The target is a recombinase family protein from Anaerotignum, possibly a single domain of it. The site is a mostly helical patch where small and nonpolar side chains lie among polar and charged ones. The binder is a nanobody, numbered sequentially along its chain rather than by an antibody scheme.

Target sequence: MQRHIPLGYCVAQGKAQIDPENSQVVQAIYQAYDNGASCNAIAKDLTAKGIRTANQKAVWHCCMVGKILENKKYLGDGFYPKMIEEALFQRVQNRRKERAEKLGKSKHPKRA

Starting nanobody: QVQLVESGGGLVQAGGSLRLSCAASGFTYKDAYMRWYRQAPGKEREWVAAISTSSGNTYYADSVKGRFTISRDNAKNTVYLQMNSLKPEDTAVYYCNVSKGVLNIDSDLYWGQGTQVTVSA

Co-folded model of the target and the binder:
Amino acid sequence: MQRHIPLGYCVAQGKAQIDPENSQVVQAIYQAYDNGASCNAIAKDLTAKGIRTANQKAVWHCCMVGKILENKKYLGDGFYPKMIEEALFQRVQNRRKERAEKLGKSKHPKRA
Amino acid sequence: QVQLVESGGGLVQAGGSLRLSCAASGFTYKDAYMRWYRQAPGKEREWVAAISTSSGNTYYADSVKGRFTISRDNAKNTVYLQMNSLKPEDTAVYYCNVSKGVLNIDSDLYWGQGTQVTVSA
């Protein structure tokens, strides 16, 4: 099976279960983004802390953080237990939308 | 043995101002991320504002943007929250928190005891 289990879950006895250690990481990623941190800042901090990706890689990139922030499995479904509260998830989507609109309106700063 | 002590809370009428302080000691992080949270009775703790101690970048929840200002005095290792145009819905216990980096992970996380802010109509 080549399907990836989202960070924060493990499969035991044919069931998805919360991985206590990595679920705290997922919670922290959502909270940091809600608190104003960029995906790039979150990725750098994850890397500096030695936290591994779901695929056990040592280096985080901002696109990996983005995939976690958009993943609806964290709201819970018939297989994955709920991990992220709906209000927090929605605030994060709203902030992602706002930031995407700002980047689309940019003039010429050298970096953002 | 990081210690965080909040102060500056009190009773104020709507439209008034308060300045909260969070004094840190035992703090060794160069790139810390200091935050204010608040918790109203019967509600979950919510994030209010954050400041990076190295860059000075500041961040605010939508509910307080334009009314609250977070700042830091590097010499005193103290973070401030200037709260203007206070509303009754700002009534809460305000907590200071610090972590290494932007992630709020338990092993690198410290909280103060909180200071009460009460805003009357």

At the start, the binder's CDR3 loop lies against the target's helices around A28, D45 and K49, while CDR1, CDR2 and the framework meet the target around N35 and G36. Every structure and binding outcome here is computed, and nothing has been measured. Each step makes replacements in the working design, the best one so far.

## Step 1: G101L and N104L

Predicted binding after G101L and N104L is far worse than that of the working design. In CDR3, G101 only grazes the target's D45 and K49, and N104 grazes its A28. With both leucines, the complex cannot be modelled reliably. Added bulk or lost glycine flexibility may disturb the loop, and neither replacement is kept.

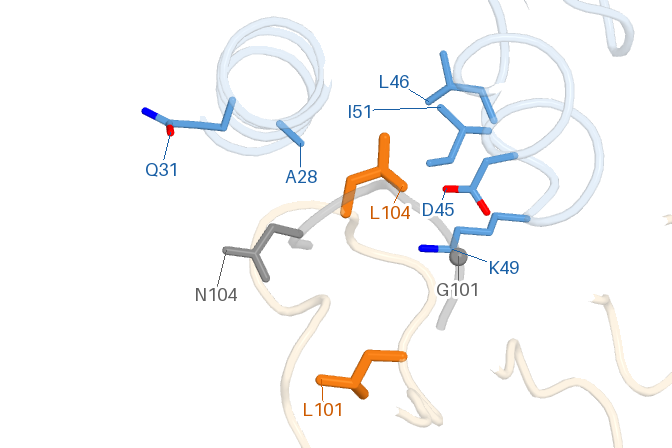
G101L and N104L near target A28, D45 and K49, with old side chains gray, new ones orange and target residues blue. These views use one predicted model apiece and draw its polar contacts as dashes; the text follows the consensus of the predictions, so the two can differ.

## Step 2: L103H

The L103H variant is assessed next, and its predicted binding is much weaker. L103 in CDR3 nestles among the target's A28, I29, D45, L46 and K49, and its backbone hydrogen-bonds to D45. Histidine yields no dependable pose, probably because a polar ring suits this largely hydrophobic pocket poorly. Leucine stays.

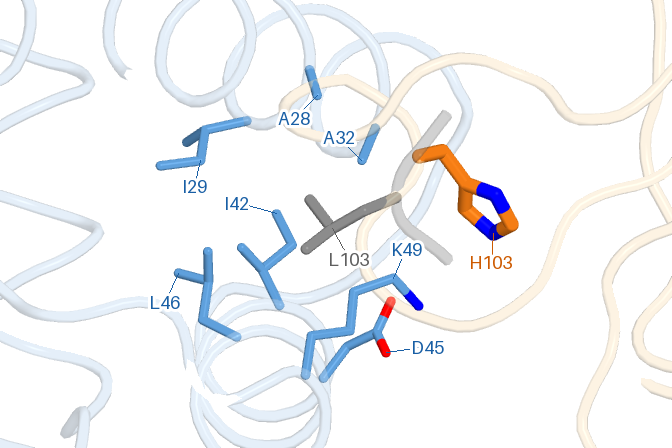
L103H laid onto the earlier design's pose, among target A28, I29, D45 and L46.

## Step 3: Y59D

Y59D lowers predicted affinity. The CDR2 tyrosine rests on the target's G36, and with aspartate the binder's placement becomes uncertain. Glycine leaves backbone exposed, which a broad ring can plausibly cover and a short, charged side chain cannot. Tyrosine stays.

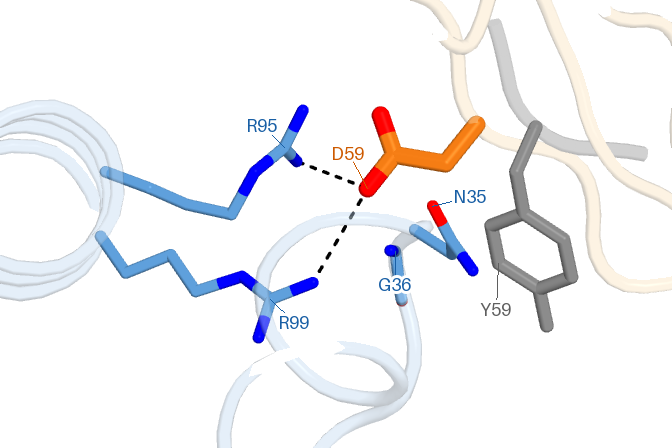
Y59D with target N35, G36, R95 and R99.

## Step 4: V102I and I105F

For V102I with I105F, predicted binding is sharply down. In CDR3, V102 fits against the target's A37, A41, I42 and D45, while I105 leans on its K49. The variant has no trustworthy pose. Both side chains grow, so crowding is possible at either position, and the pair is dropped.

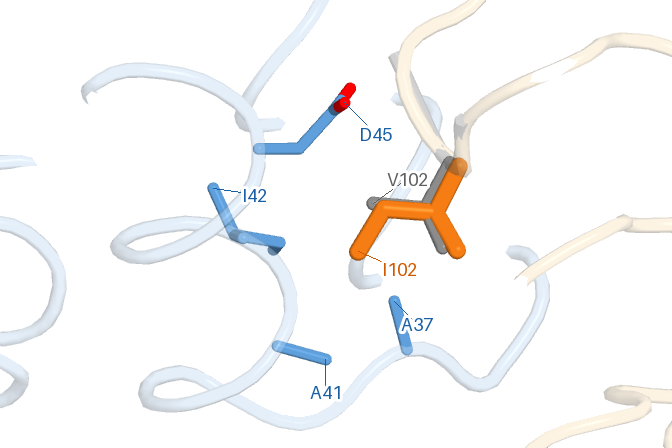
V102I beside target A37, A41, I42 and D45.

## Step 5: K30S and N104P

With K30S and N104P, the binder is predicted to bind more strongly than the working design. Position 30 in CDR1 has no stable target contact as either residue. N104 only brushes the target's A28, whereas P104 sits against both A28 and A32. Proline may supply a compact nonpolar surface and stiffen CDR3, though its share of the gain is not isolated.

Elsewhere, binder Y59 gains contact with target N35. The binder loses the hydrogen bond from Y37 to N35, the contact of L103 with K49, and a like-charge approach of D62 to target E98. This variant becomes the working design.

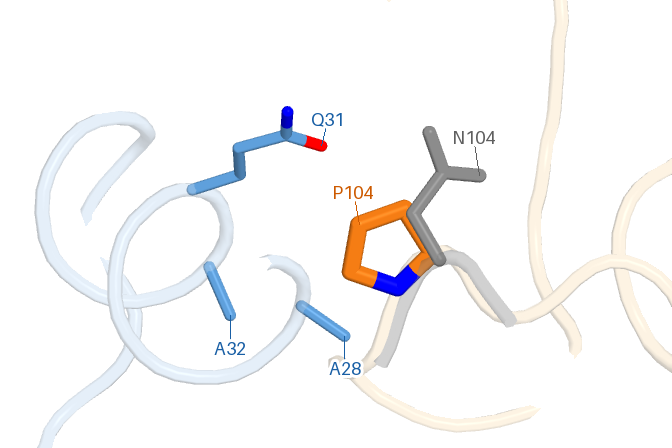
N104P with target A28, Q31 and A32.

## Step 6: A50R and Y59G

Binding after A50R and Y59G is predicted to be worse. In CDR2, A50 hardly reaches the target's N35, while R50 lies against it and hydrogen-bonds to its backbone. G59, however, gives up the tyrosine's contacts with N35 and G36. As in step 3, losing the ring may be the cost, and neither replacement is kept.

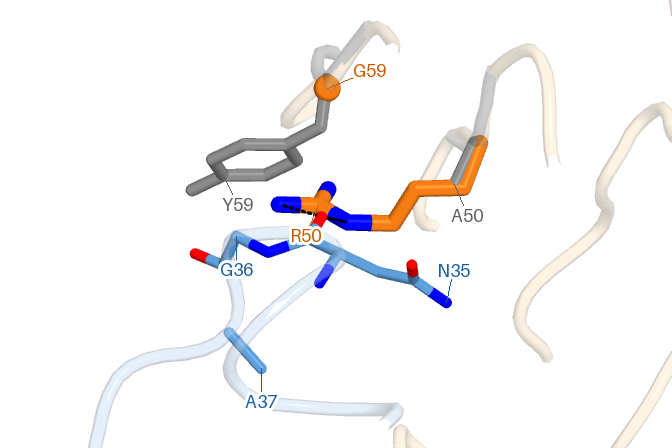
A50R and Y59G near target N35, G36 and A37, with the old binder laid onto the new pose.

## Step 7: Y33L

The Y33L variant has weaker predicted binding. In the working design, Y33 of CDR1 rests on the target's A37. Leucine makes no lasting contact, and a new touch between binder P104 and target Q31 does not compensate. Reaching this target loop seems to take a larger, flatter side chain, so tyrosine stays.

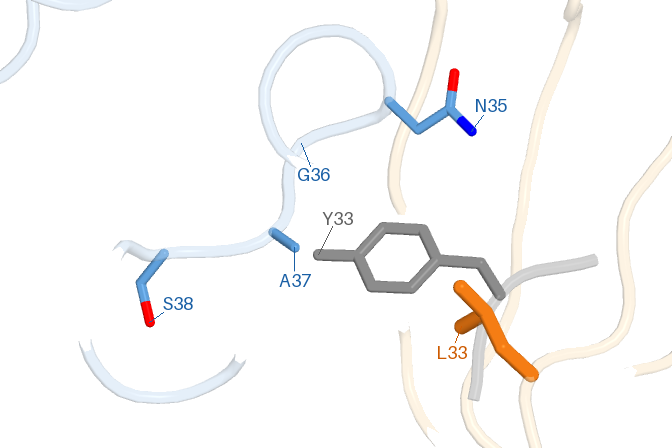
Y33L beside target N35, G36, A37 and S38.

## Step 8: R35K and L103T

R35K with L103T greatly lowers predicted affinity. The binder's R35 in CDR1 hydrogen-bonds to the target's N35, and L103 fills the pocket by I29 and L46. The variant cannot be placed with confidence. Lysine keeps the charge but lacks arginine's spread of hydrogen-bond donors, and threonine is smaller and more polar than leucine. Either could matter, and both are discarded.

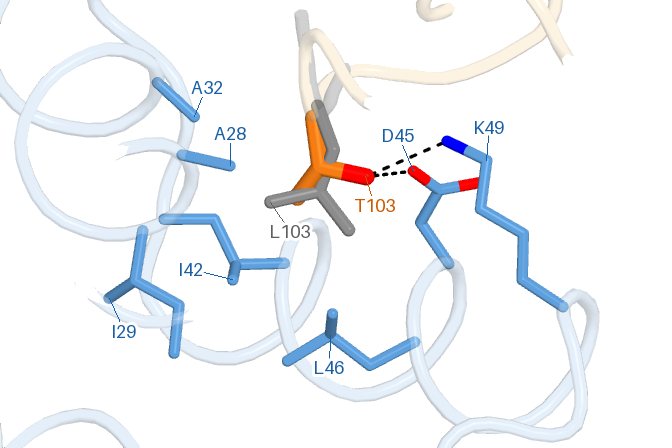
L103T among target A28, I29, D45 and L46.

## Step 9: Y29F and L109Q

For Y29F with L109Q, predicted binding is down. Neither binder position, 29 in CDR1 or 109 in CDR3, holds a contact with the target before or after, so contacts do not explain the loss. An effect on loop shape is possible. The working design is unchanged.

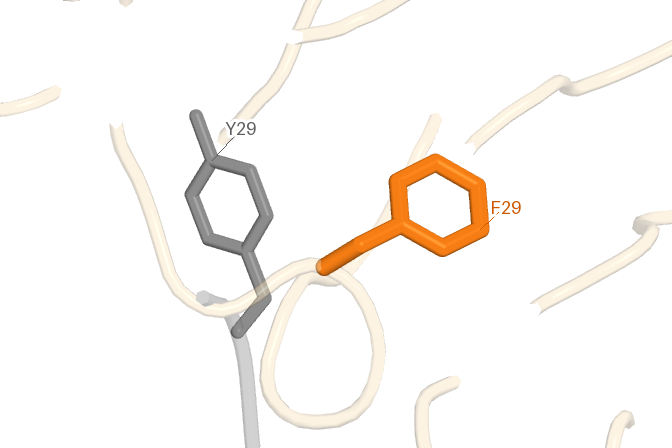
Y29F, with the old binder laid onto the new pose and no target residue close enough to draw.

## Step 10: Y33L and R35S

With Y33L and R35S, the binder is expected to bind far more weakly. These CDR1 replacements remove the ring on target A37 and the arginine bonded to target N35, and no reliable pose remains. Y33L alone costs less in step 7, which suggests that R35 contributes in its own right, perhaps through reach that serine lacks. Neither is kept.

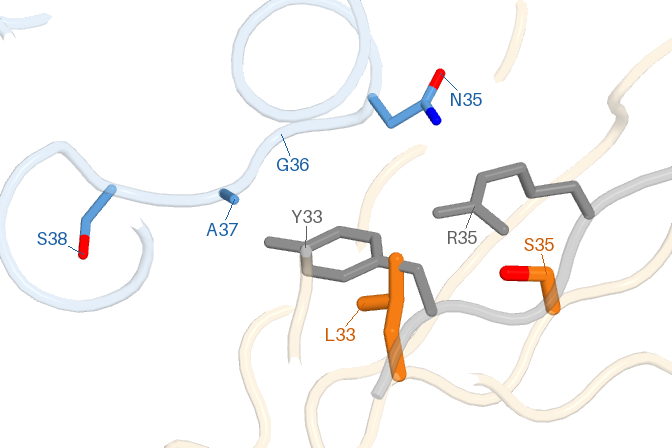
Y33L and R35S near target N35, G36 and A37.

## Step 11: R35L and L103G

Modelled binding after R35L and L103G is far worse, and the pose is uncertain. Leucine's side chain cannot make the hydrogen bond from binder R35 to target N35, and glycine leaves nothing to fill the pocket by target I29 and L46. The two effects cannot be separated, and the pair is dropped.

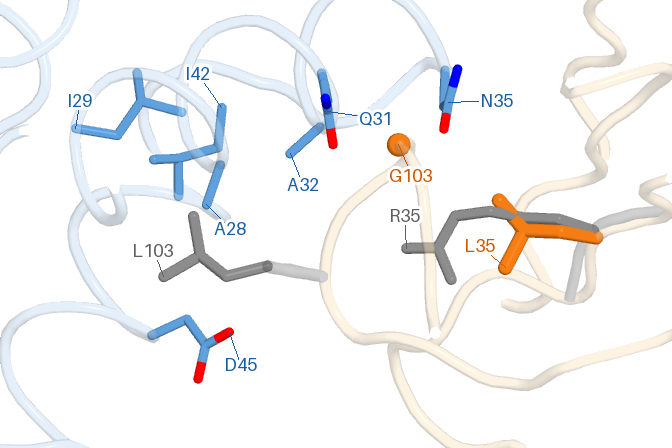
R35L and L103G laid onto the earlier design's pose, near target A28, I29, N35 and D45.

## Step 12: P104N and I105L

The variant with P104N and I105L has weaker predicted binding. Back as asparagine, position 104 loses the target's A32 and only skims A28. L105 keeps the isoleucine's contact with A28 and adds K49, while binder L103 also reaches K49 and framework W47 meets target D34. These additions apparently do not offset the missing proline, although leucine may carry its own cost. Neither is kept.

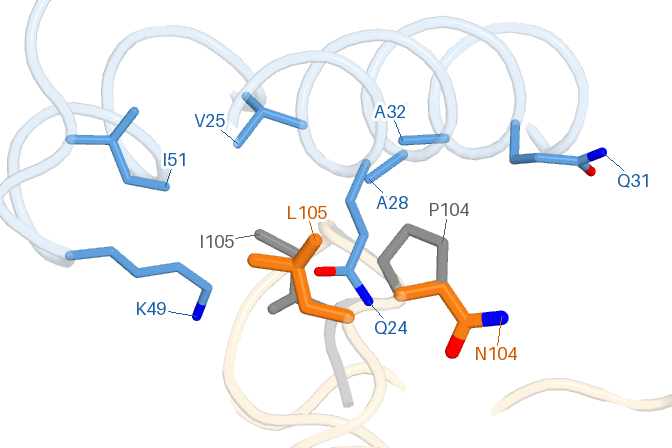
P104N and I105L near target A28, Q31, A32 and K49.

## Step 13: P104L

P104L lowers predicted affinity. The proline's close fit to target A28 and A32 gives way to glancing contact with A28 and Q31, though binder L103 regains K49. Since leucine is also nonpolar, this single replacement suggests that proline's shape or backbone restraint is what matters. Proline stays.

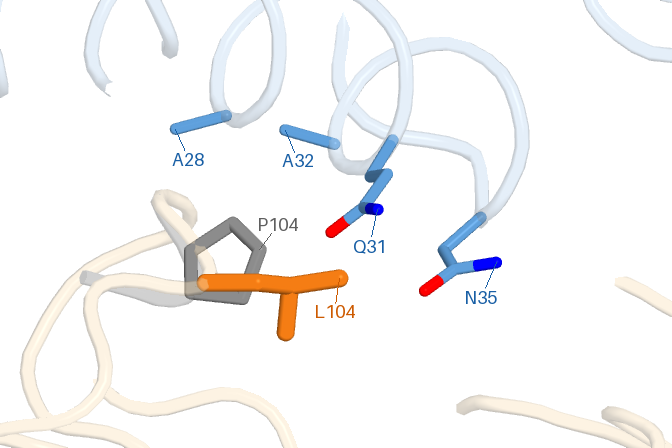
P104L beside target A28, Q31, A32 and N35.

## Step 14: I105T

For I105T, predicted binding is steeply down. I105 lies against the target's A28, whereas threonine meets K49 instead. A smaller, polar side chain may cover the helix less well, but this modest contact change does not fully explain so large a loss. Isoleucine stays.

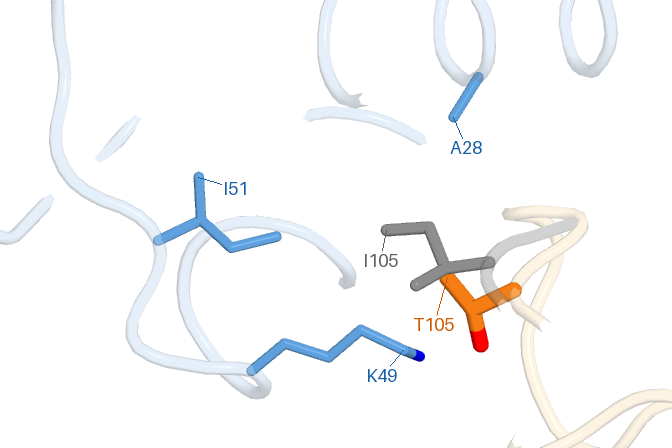
I105T with target A28, K49 and I51.

## Step 15: A50S and D108G

With A50S and D108G, the binder is predicted to bind about as strongly as the working design. S50 turns a faint contact into a hydrogen bond to the backbone of target N35, and framework Y37 regains its bond to that residue. In CDR3, G108 loses the aspartate's contact and salt bridge with target K49. Gain and loss may cancel, or both may be minor. The pair is not carried forward.

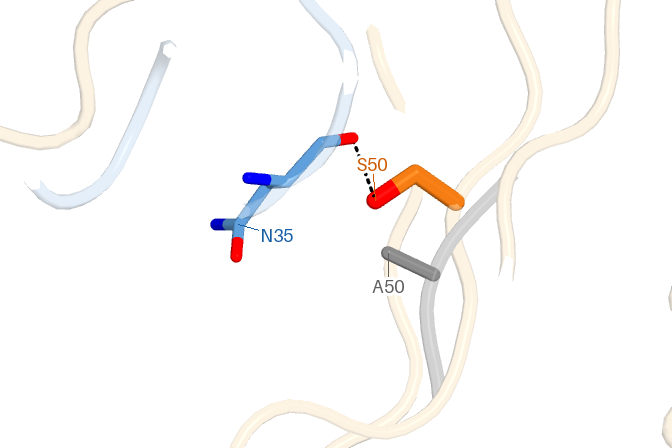
A50S beside target N35.

## Step 16: V102P

Predicted binding after V102P is better. In the working design, valine touches the target's A37, A41 and I42 and makes a backbone hydrogen bond to D45. Proline has no backbone NH and loses that bond, but it keeps the three contacts and also settles against D45. A compact ring that restrains CDR3 appears to be worth more than the bond. V102P joins the working design.

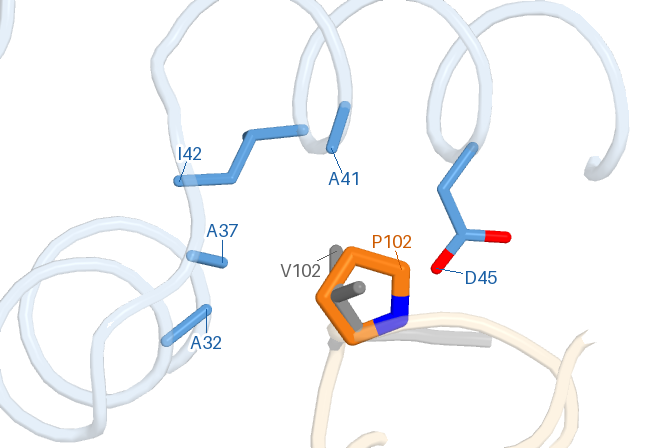
V102P among target A37, A41, I42 and D45.

## Step 17: Y33W and S52D

The variant with Y33W and S52D has much stronger predicted binding. Y33 touches the target's A37, while W33 spreads across both G36 and A37. Position 52 in CDR2 stays out of steady contact as either serine or aspartate. The broader ring is the likelier cause, in keeping with the loss on Y33L, but no variant separates the two. Both are kept.

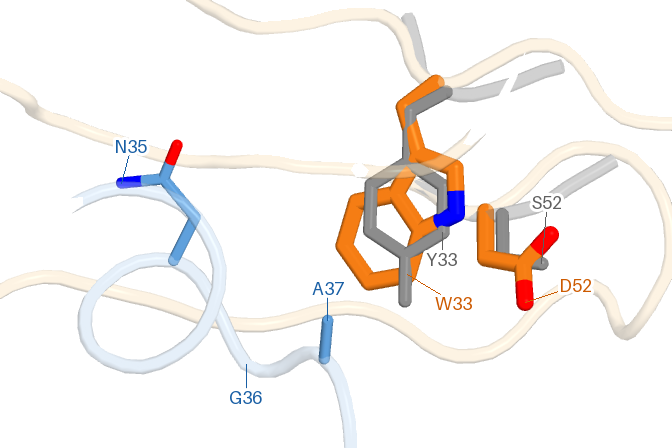
Y33W and S52D near target N35, G36 and A37.

## The resulting design

The step 17 variant is the best overall, carrying K30S, Y33W, S52D, V102P and N104P. Its predicted binding is far better than that of the start, and its interface is modelled with confidence.

Final nanobody: QVQLVESGGGLVQAGGSLRLSCAASGFTYSDAWMRWYRQAPGKEREWVAAIDTSSGNTYYADSVKGRFTISRDNAKNTVYLQMNSLKPEDTAVYYCNVSKGPLPIDSDLYWGQGTQVTVSA

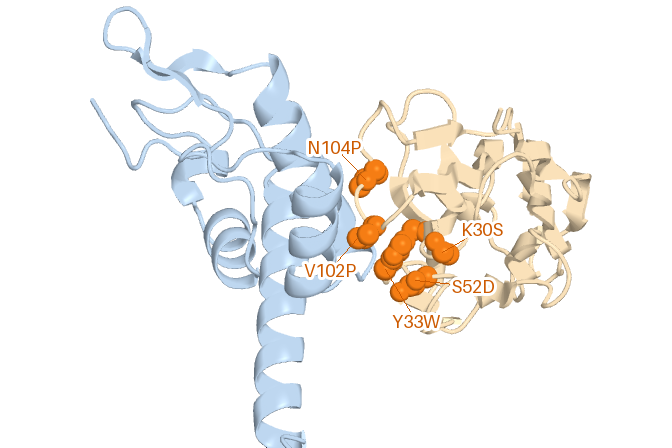
The whole final complex, with the target pale blue, the binder pale orange and side chains that differ from the start as orange spheres.

## What this target wants

On the target's helices, the predictions favor a compact, nonpolar stretch of CDR3. Binder L103 fills the pocket formed by target A28, I29, D45 and L46, with a backbone hydrogen bond to D45. P102 covers target A37 and A41, P104 covers A28, Q31 and A32, and I105 also rests on A28. At the edges, binder D106 touches target Q24, while D108 and the K100 backbone engage target K49, though the D108 salt bridge is not shown to be essential.

Over the target's N35, G36 and A37, the predictions favor broad aromatic rings at binder positions 33 and 59, with binder R35 hydrogen-bonding to N35 and framework W47 alongside.

They disfavor smaller, nonaromatic residues at 33 or 59, polar residues at 103 or 105, and leucine in place of P104. Replacing R35 or adding bulk at 101, 102 or 105 also looks risky, although those changes appear only in pairs. An extra hydrogen bond does not by itself ensure better predicted binding, and close fit over the target's alanines and glycine is the more consistent guide.